# Changing a minibinder against an archaeal methyltransferase

The target is a class I SAM-dependent methyltransferase from Hadesarchaea archaeon, or possibly one domain of it.

Target sequence: MVSDRKLELARLYTETARSYSRRYRRIQGEKHDLVLSKLPAGIGRLLDVGCGMGELLAKVGERAKMTVGVDISPGMVRASRGSEVNLIVADADRLPFADGSFDCVVSVTLLQNMPNPEKTVREMKRVVRPGGLVIVTALGKKHPEEELVRIMRSAGLLVRESGRVGEDFYCVCERPGGRCRAVRNHNRYFGPGVTFSDETRGPRHRHDLGLRLRKARL

Starting minibinder, 65 residues: EDPYEQMNKLKKELVRNGFKELAEEMADLIYRAFTPPASMSEEEIRERIEEIRRKMEEAKKKRGE

Predicted structure:
């Protein structure tokens, strides 16, 4: 069952879907641009959790073969009906997708609204494939950078990078257990099974050391 | 070609051509394809894609008059 807090948030977003200010759209745009800058060039399936009316998904466009967004607000999903984005009404704490369904999961300015953000992130981890990307932002007043990193790690994700974007902090993460090596590396500089935990790395992930072995399908 | 990619492309085409009811039919197909228990095989998905595409082509012909 959806909690009273989640129901309140759904009603609020529904009521504001029709009247979002130009200022709010600009502020969210900065966060969307940050997330886009961290995405790989080619993506199979991408999920946006807490997607609103799908503005980020529209910007992803053809960089992904399939995009899906979820939001708990029926008004947000209804307002997007007839658009090019694929939106589903769902609770982020109980995503209606099978394990490993997506190559990338993103979520912008959602986690500060969740009663248990670690539970929410565990669902994001569940639905992204092993080795897939999870990129989140959350309001910094509620989740300072080190706390956001801790939440992502406690949910079992490897944090590759964190930083600030507008009033949010962000994390770029990977689900452990991916088969990211396509080329044998006998030089030992990259080592089998090495996981990236250095948050100071740039926006590029070193999956280019391992070729994508096959296109993601489900 | 990947049926998920095909569904996404056709939905965009339906929206861009203003076929709202067909776009909603495609949205329903996408929902069923992603949510367990999936009742549709990839072959069933491909059959539904072709059915919706045929309906779109029929609608385009009707509009052209």
């Amino acid at each position: 069952m959806v909690s009273d807090r989640k129901l309140e948030l759904a009603r609020l977003y529904t009521e504001t879907a029709r009247s979002y200010s130009r200022r709010y759209r600009r502020i969210q745009g900065e966060k969307h641009d940050l997330v886009l800058s961290k995405l790989p060039a080619g993506i199979g399936r991408l999920l946006d959790v807490g997607c609103g009316m799908g503005e980020l998904l529209a910007k992803v466009g053809e960089r992904a073969k399939m995009t899906v967004g979820v939001d708990i607000s029926p008004g947000m999903v209804r307002a997007s009906r007839g658009s090019e984005v694929n939106l589903i009404v769902a609770d982020a704490d109980r995503l209606p997708f099978a394990d490993g369904s997506f190559d990338c999961v993103v979520s912008v300015t959602l986690l500060q609204n969740m009663p248990n953000p670690e539970k929410t992130v565990r669902e994001m981890k569940r639905v992204v494939r092993p080795g897939g990307l999870v990129i989140v932002t959350a309001l910094g007043k509620k989740h300072p950078e080190e706390e956001l990193v801790r939440i992502m790690r406690s949910a079992g994700l490897l944090v590759r990078e964190s930083g600030r974007v507008g009033e949010d902090f962000y994390c770029v993460c990977e689900r452990p257990g991916g088969r990211c090596r396509a080329v044998r590396n006998h030089n030992r500089y990259f080592g089998p099974g090495v996981t990236f935990s250095d948050e100071t790395r740039g926006p590029r992930h070193r999956h280019d050391l391992g070729l994508r072995l096959r296109k993601a399908r489900l | 070609e990947d049926p998920y990619e095909q569904m996404n492309k056709l939905k965009k085409e339906l929206v861009r051509n203003g076929f709202k009811e067909l776009a909603e039919e495609m949205a329903d197909l996408i929902y069923r394809a992603f949510t367990p228990p999936a009742s549709m095989s990839e072959e069933e998905i491909r059959e539904r894609i072709e059915e919706i595409r045929r309906k779109m082509e029929e609608a385009k012909k009707k509009r052209g008059e």

All structures and binding effects here were computed, not measured.

## 1. Asn8 to Ala, Val15 to Ile

With Asn8 to Ala and Val15 to Ile in place, the binder was predicted to underperform the starting design. Both positions sat in its first helix. Asn8 had hydrogen-bonded to the target's Asn86 and Lys65 backbone while resting against Met66, and Val15 had lain along the target's loop from Gly82 to Glu84.

The variant could not be placed reliably on the target. Alanine's side chain cannot make hydrogen bonds, a plausible cause, although the bulkier isoleucine may have contributed. The starting design remained the current lead.

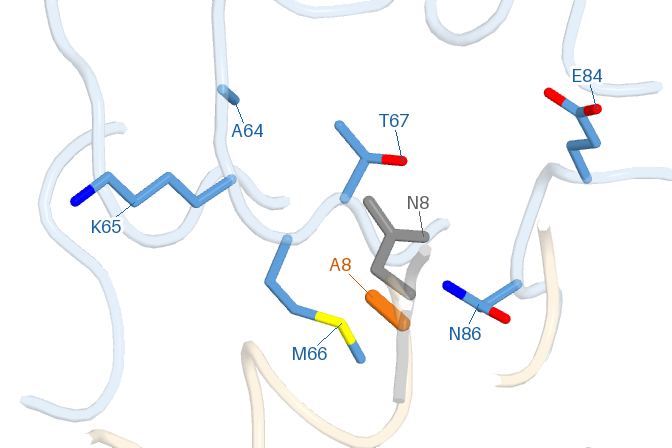
Asn8 to Ala, with the old side chain in gray, the new one in orange, and target residues including Lys65, Met66 and Asn86 in blue. Dashes in these pictures mark polar contacts in a single prediction; only those that persist from model to model count as bonds in the text.

## 2. Lys11 to Met, Arg16 to Lys

The variant with Lys11 to Met and Arg16 to Lys was expected to bind far worse than the current lead. From the binder's first helix, Lys11 had hydrogen-bonded to the target's Asn86 and Val85 backbone, while Arg16 had formed a salt bridge with target Glu84.

No dependable binding arrangement emerged. Methionine has roughly lysine's reach but no amino group to donate hydrogen bonds. Lysine at position 16 kept the charge but gave up arginine's broad, forked tip. Either loss could have mattered.

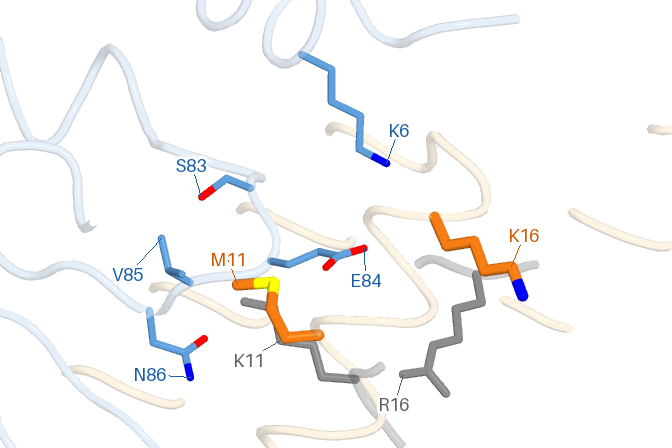
Lys11 to Met and Arg16 to Lys, with target residues including Glu84, Val85 and Asn86.

## 3. Pro37 to Ala

In the prediction, the Pro37 to Ala variant engaged the target more strongly than the current lead did. Neither residue at this binder loop position touched the target consistently, so direct contacts did not explain the gain. Removing proline's ring may have let the loop settle more comfortably. This design became the current lead.

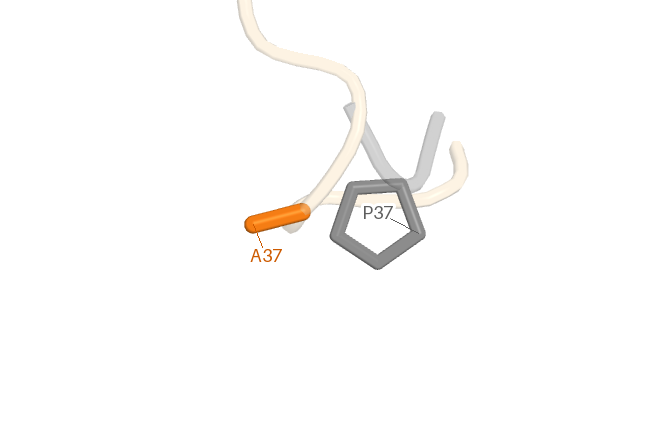
Pro37 to Ala, with no target residue near enough to be drawn.

## 4. Asp2 to Asn

With Asp2 changed to Asn, predicted binding suffered badly. In the current lead, Asp2 near the binder's N-terminus formed a salt bridge with Arg45 on a target strand. Asparagine held no lasting contact, and binder Tyr4 also lost its packing against the target's Arg45 and Met66.

Aspartate and asparagine are almost the same size, so this single change pointed to the negative charge, which may have anchored that end of the binder. Asp2 stayed.

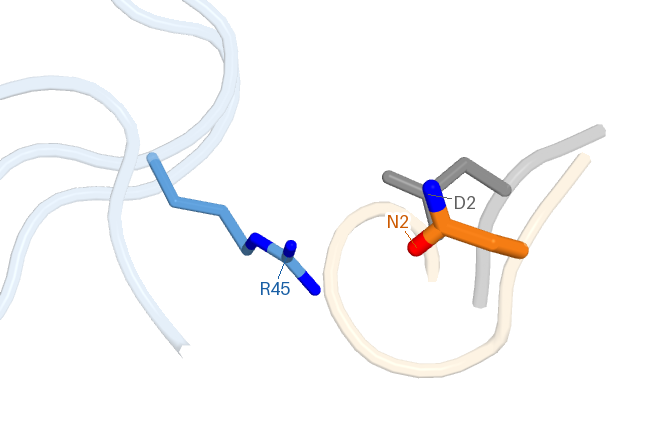
Asp2 to Asn beside target Arg45.

## 5. Ala27 to Ser, Pro36 to Ile

Ala27 to Ser with Pro36 to Ile was computed to be roughly affinity-neutral. In the binder's second helix, Ser27 grazed the target's Arg81 and Gly82, where alanine had made no regular contact. In the following loop, Ile36 kept proline's packing against target Phe97 and Ala98, and added both packing and a backbone-to-backbone hydrogen bond with Pro96. Binder Asp28 also gained a salt bridge to target Arg81.

The extra contacts brought no clear predicted benefit, and neither change was kept.

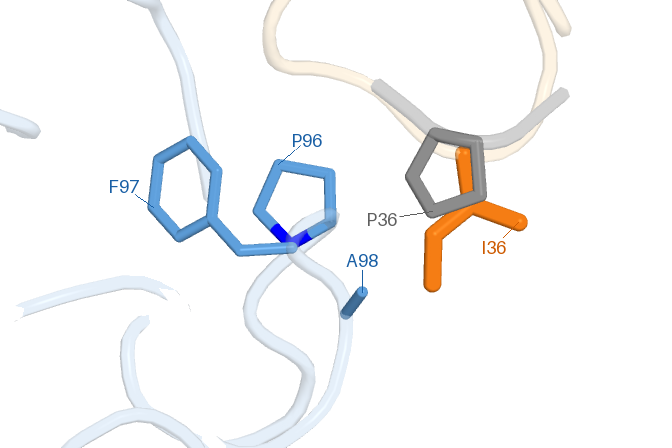
Pro36 to Ile beside target Pro96, Phe97 and Ala98.

## 6. Glu5 to Asp, Asn8 to Leu

The sequence containing Glu5 to Asp and Asn8 to Leu was modelled as binding far more loosely than the current lead. In the first helix, Glu5 had leaned on target Lys65, and Asn8 had bridged that residue's backbone and target Asn86 with hydrogen bonds.

The variant's position on the target was uncertain. Leucine is close to asparagine in size but cannot replace those bonds, while aspartate shortened the reach at position 5. As in design 1, losing Asn8 was a reasonable suspect, but it was not tested alone.

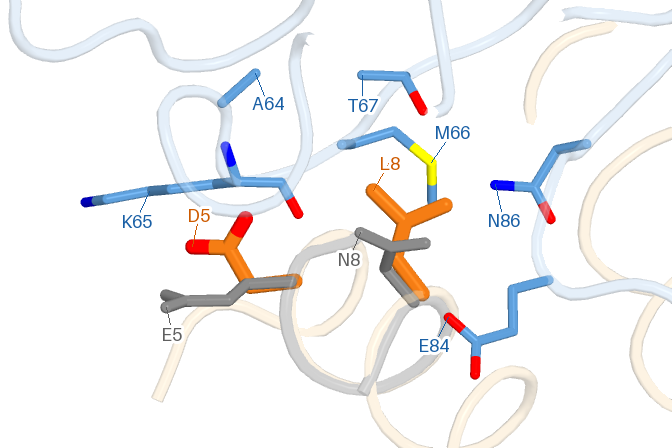
Asn8 to Leu and Glu5 to Asp, laid onto the earlier design's pose, near target Lys65, Met66 and Asn86.

## 7. Ala23 to Gly, Phe34 to Ala

With Ala23 to Gly and Phe34 to Ala in place, the binder was predicted to fall far short of the current lead. Phe34, at the end of the second helix, had nestled among the target's Met66, Val68, Phe97 and Phe102. Ala23, earlier in that helix, had no regular partner on the target.

No convincing complex was obtained. Alanine probably left the hydrophobic patch unfilled, and glycine may also have destabilized the helix.

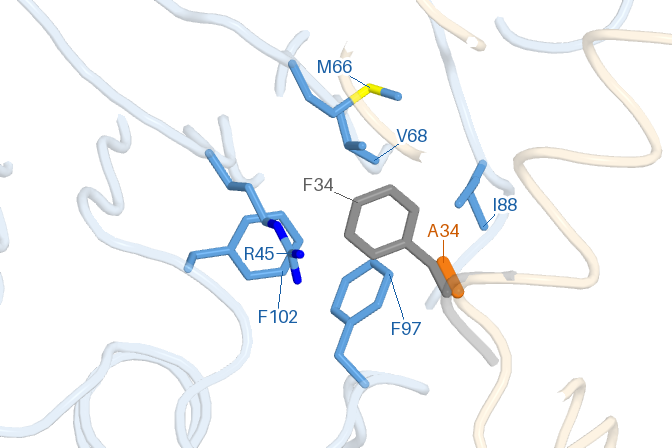
Phe34 to Ala, laid onto the earlier design's pose, among target residues including Met66, Val68, Phe97 and Phe102.

## 8. Glu5 to Leu, Lys11 to Met

The variant with Glu5 to Leu and Lys11 to Met was expected to bind much worse. In the current lead's first helix, Glu5 touched target Lys65, and Lys11 hydrogen-bonded to the target's Asn86 and the backbones of Ser83 and Val85.

Again, the binder could not be positioned with confidence. Exposed backbone carbonyls suit lysine's amino group, and both designs carrying Met11 fared very poorly. That suggested a need for a hydrogen bond donor here, though each included another change.

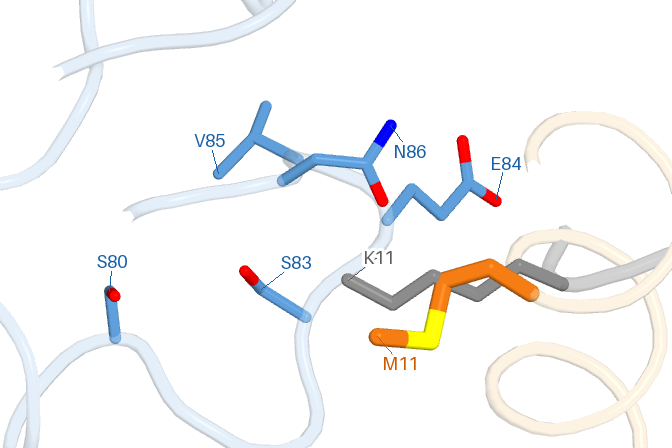
Lys11 to Met near target Ser83, Val85 and Asn86.

## 9. Glu24 to Trp, Tyr31 to Trp

As modelled, the variant with Glu24 to Trp and Tyr31 to Trp engaged the target less strongly than the current lead did. Along the second helix, Trp24 lay against target Arg81, which glutamate had only brushed, and Trp31 met target Ile88 as tyrosine had.

The larger rings found no new partners. Removing a negative charge near Arg81 or adding bulk beside Ile88 might have been responsible, but the contacts did not settle it.

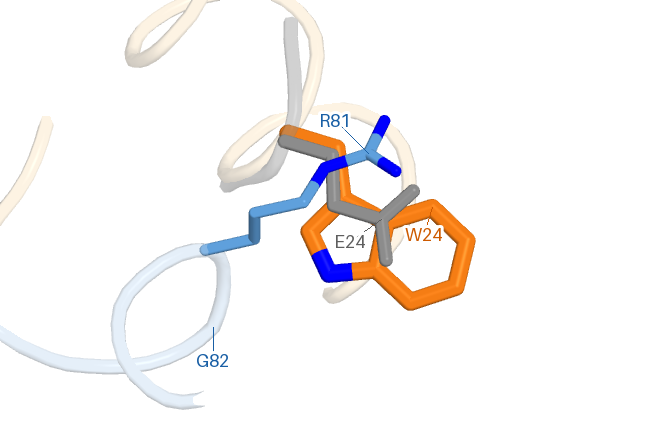
Glu24 to Trp beside target Arg81 and Gly82.

## 10. Asp28 to Asn, Phe34 to Tyr

Predicted binding suffered heavily with Asp28 to Asn and Phe34 to Tyr, both in the second helix. Asn28 hydrogen-bonded to target Arg81, whereas aspartate had lacked a stable contact. Tyr34 kept the target's Val68 and Phe97 and reached Ile88, but lost Met66 and Phe102.

Elsewhere, binder Lys11 traded its bond to target Asn86 for one to the Arg81 backbone, and binder Pro36 picked up target Pro96. The binder's Tyr4 and Ile30 lost the target's Arg45 and Met66, respectively. Tyrosine's hydroxyl may have fitted the greasy patch poorly and shifted the binder, although Asn28 could not be ruled out.

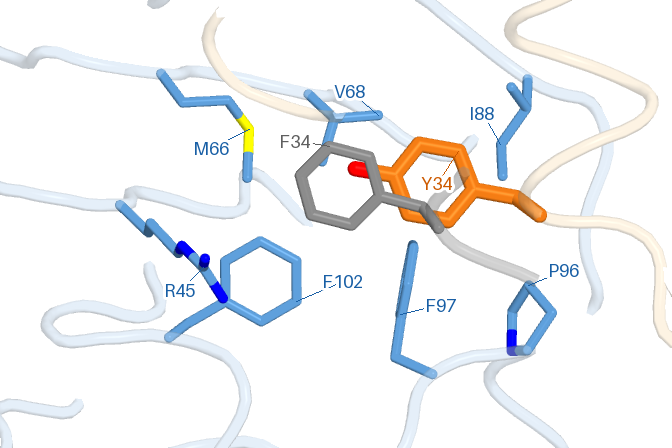
Phe34 to Tyr among target residues including Met66, Val68, Ile88, Phe97 and Phe102.

## 11. Phe34 to Trp, Pro36 to Ile

Phe34 to Trp with Pro36 to Ile was computed to be affinity-reducing. Trp34 kept all of phenylalanine's partners and added the target's Arg45 and Ile88. As in design 5, Ile36 formed a backbone hydrogen bond with target Pro96, and binder Asp28 paired with target Arg81. However, the binder's Tyr4 and Ile30 both came away from target Met66.

Since Ile36 had been tolerated earlier, the larger ring was the likelier problem, perhaps because it displaced its neighbors. The current lead still carried only Pro37 to Ala.

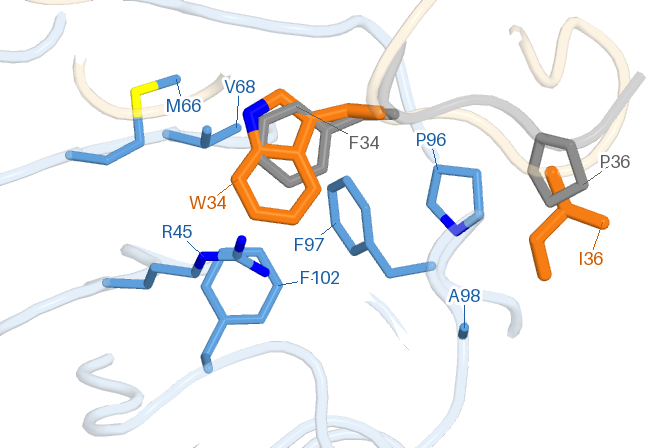
Phe34 to Trp and Pro36 to Ile, with the old binder laid onto the new pose, near target Met66, Val68, Pro96 and Phe97.

## 12. Tyr31 to Thr, Pro36 to Glu

The sequence containing Tyr31 to Thr and Pro36 to Glu was predicted to bind more tightly than the current lead. Thr31 still reached target Ile88 from the second helix, so that contact did not require a ring. In the loop, Glu36 gave up proline's packing against target Phe97 and Ala98 without a lasting replacement.

These contacts did not account for the gain, and neither change could be credited alone. Both were carried forward in the new current lead.

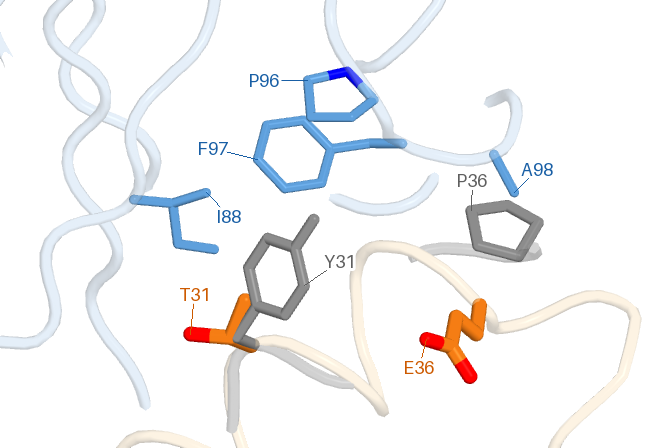
Pro36 to Glu and Tyr31 to Thr near target Ile88, Pro96, Phe97 and Ala98.

## 13. Arg16 to Met

With Arg16 to Met in place, the binder was expected to underperform the current lead. Arginine had reached from the first helix to lie against target Glu84 and form a salt bridge with it. Methionine kept neither interaction.

This isolated change suggested that a long side chain was not enough without the charged tip, and Arg16 was retained.

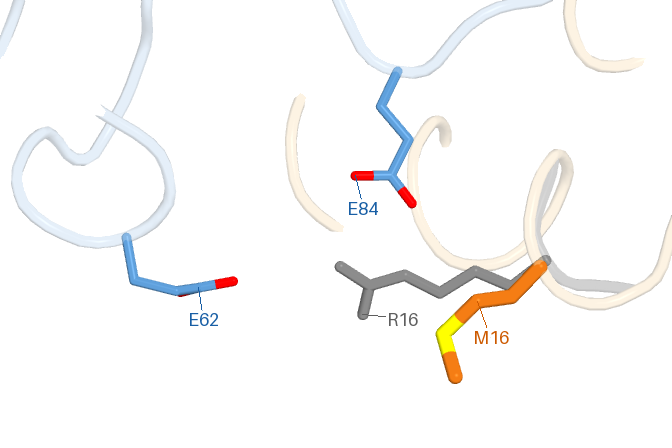
Arg16 to Met near target Glu62 and Glu84.

## 14. Ile30 to Met, Phe34 to Glu

The variant with Ile30 to Met and Phe34 to Glu bound far worse than the current lead, according to the prediction. In the second helix, Ile30 had rested against target Met66 and Asn86, one turn from where Phe34 covered the hydrophobic patch.

The calculation gave no trustworthy placement. Burying a carboxylate among nonpolar side chains is costly, which made Glu34 the probable cause, though the more flexible Met30 may have added to it.

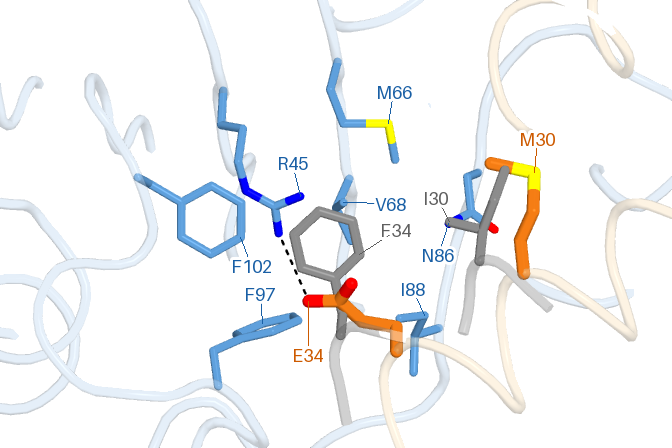
Phe34 to Glu and Ile30 to Met near target residues including Met66, Val68, Asn86 and Phe97.

## 15. Arg32 to Asp, Ser39 to Gly

The variant with Arg32 to Asp and Ser39 to Gly was modelled as engaging the target more strongly than the current lead did. Neither position 32 in the second helix nor position 39 in the loop made persistent target contact, before or after. Between them, binder Glu36 gained a backbone-to-backbone hydrogen bond with target Pro96 and packing against Ala98, while binder Thr35 let go of Pro96.

The charge reversal, glycine's flexibility or both may have repositioned the loop. Both changes were kept.

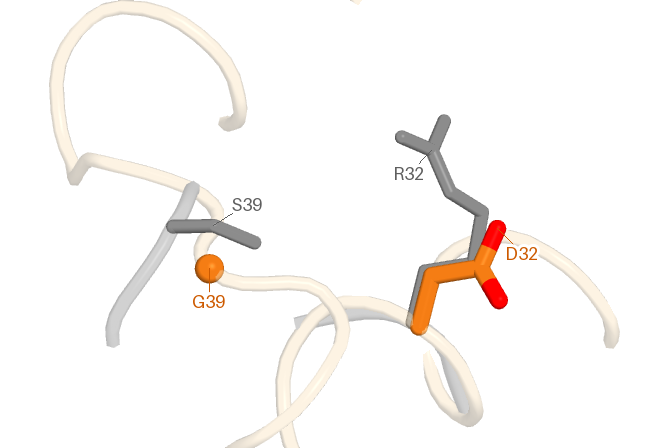
Arg32 to Asp and Ser39 to Gly, with no target residue near enough to be drawn.

## The resulting design and what the predictions favor

Design 15 was the best overall, combining Tyr31 to Thr, Arg32 to Asp, Pro36 to Glu, Pro37 to Ala and Ser39 to Gly. It was predicted to bind far better than the start, and its interface was modelled with confidence.

Final sequence: EDPYEQMNKLKKELVRNGFKELAEEMADLITDAFTEAAGMSEEEIRERIEEIRRKMEEAKKKRGE

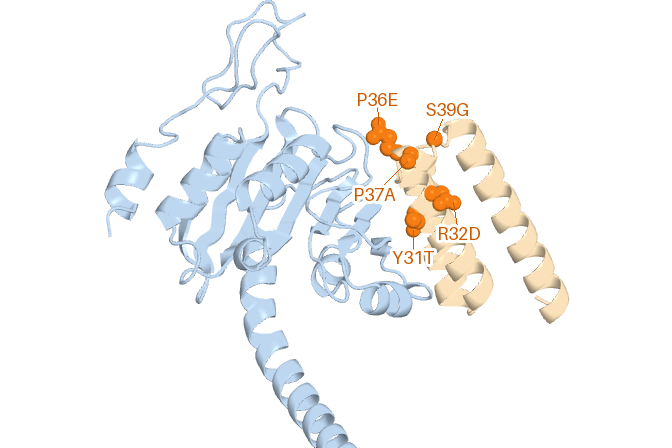
The whole final complex, with the target in pale blue, the binder in pale orange, and side chains that differ from the start as orange spheres.

The predictions favor phenylalanine at binder position 34, against the target's Met66, Val68, Phe97 and Phe102. Designs with a smaller, larger, hydroxylated or charged residue there all lost ground, though each had a second change. Nearby, the binder's Met7 and Ile30 supplied nonpolar packing against target Met66, and a compact Thr31 sufficed for target Ile88.

Around that patch, they favor matched polar groups. Binder Asn8 and Lys11 provided hydrogen bonds to the target's backbone and Asn86. Single changes supported a negative charge at binder position 2 for target Arg45, and arginine at position 16 for target Glu84. The final design also paired its Lys12 and Asp28 with the target's Glu62 and Arg81, respectively, although neither pair was tested alone.

Every predicted gain involved the loop after the second helix, where both prolines were replaced and the final hydrogen bond came from backbone. The predictions therefore favor exploring that loop, while avoiding nonpolar substitutes for the first helix's polar contacts, neutralizing Asp2, or adding bulky rings simply to touch more of the target.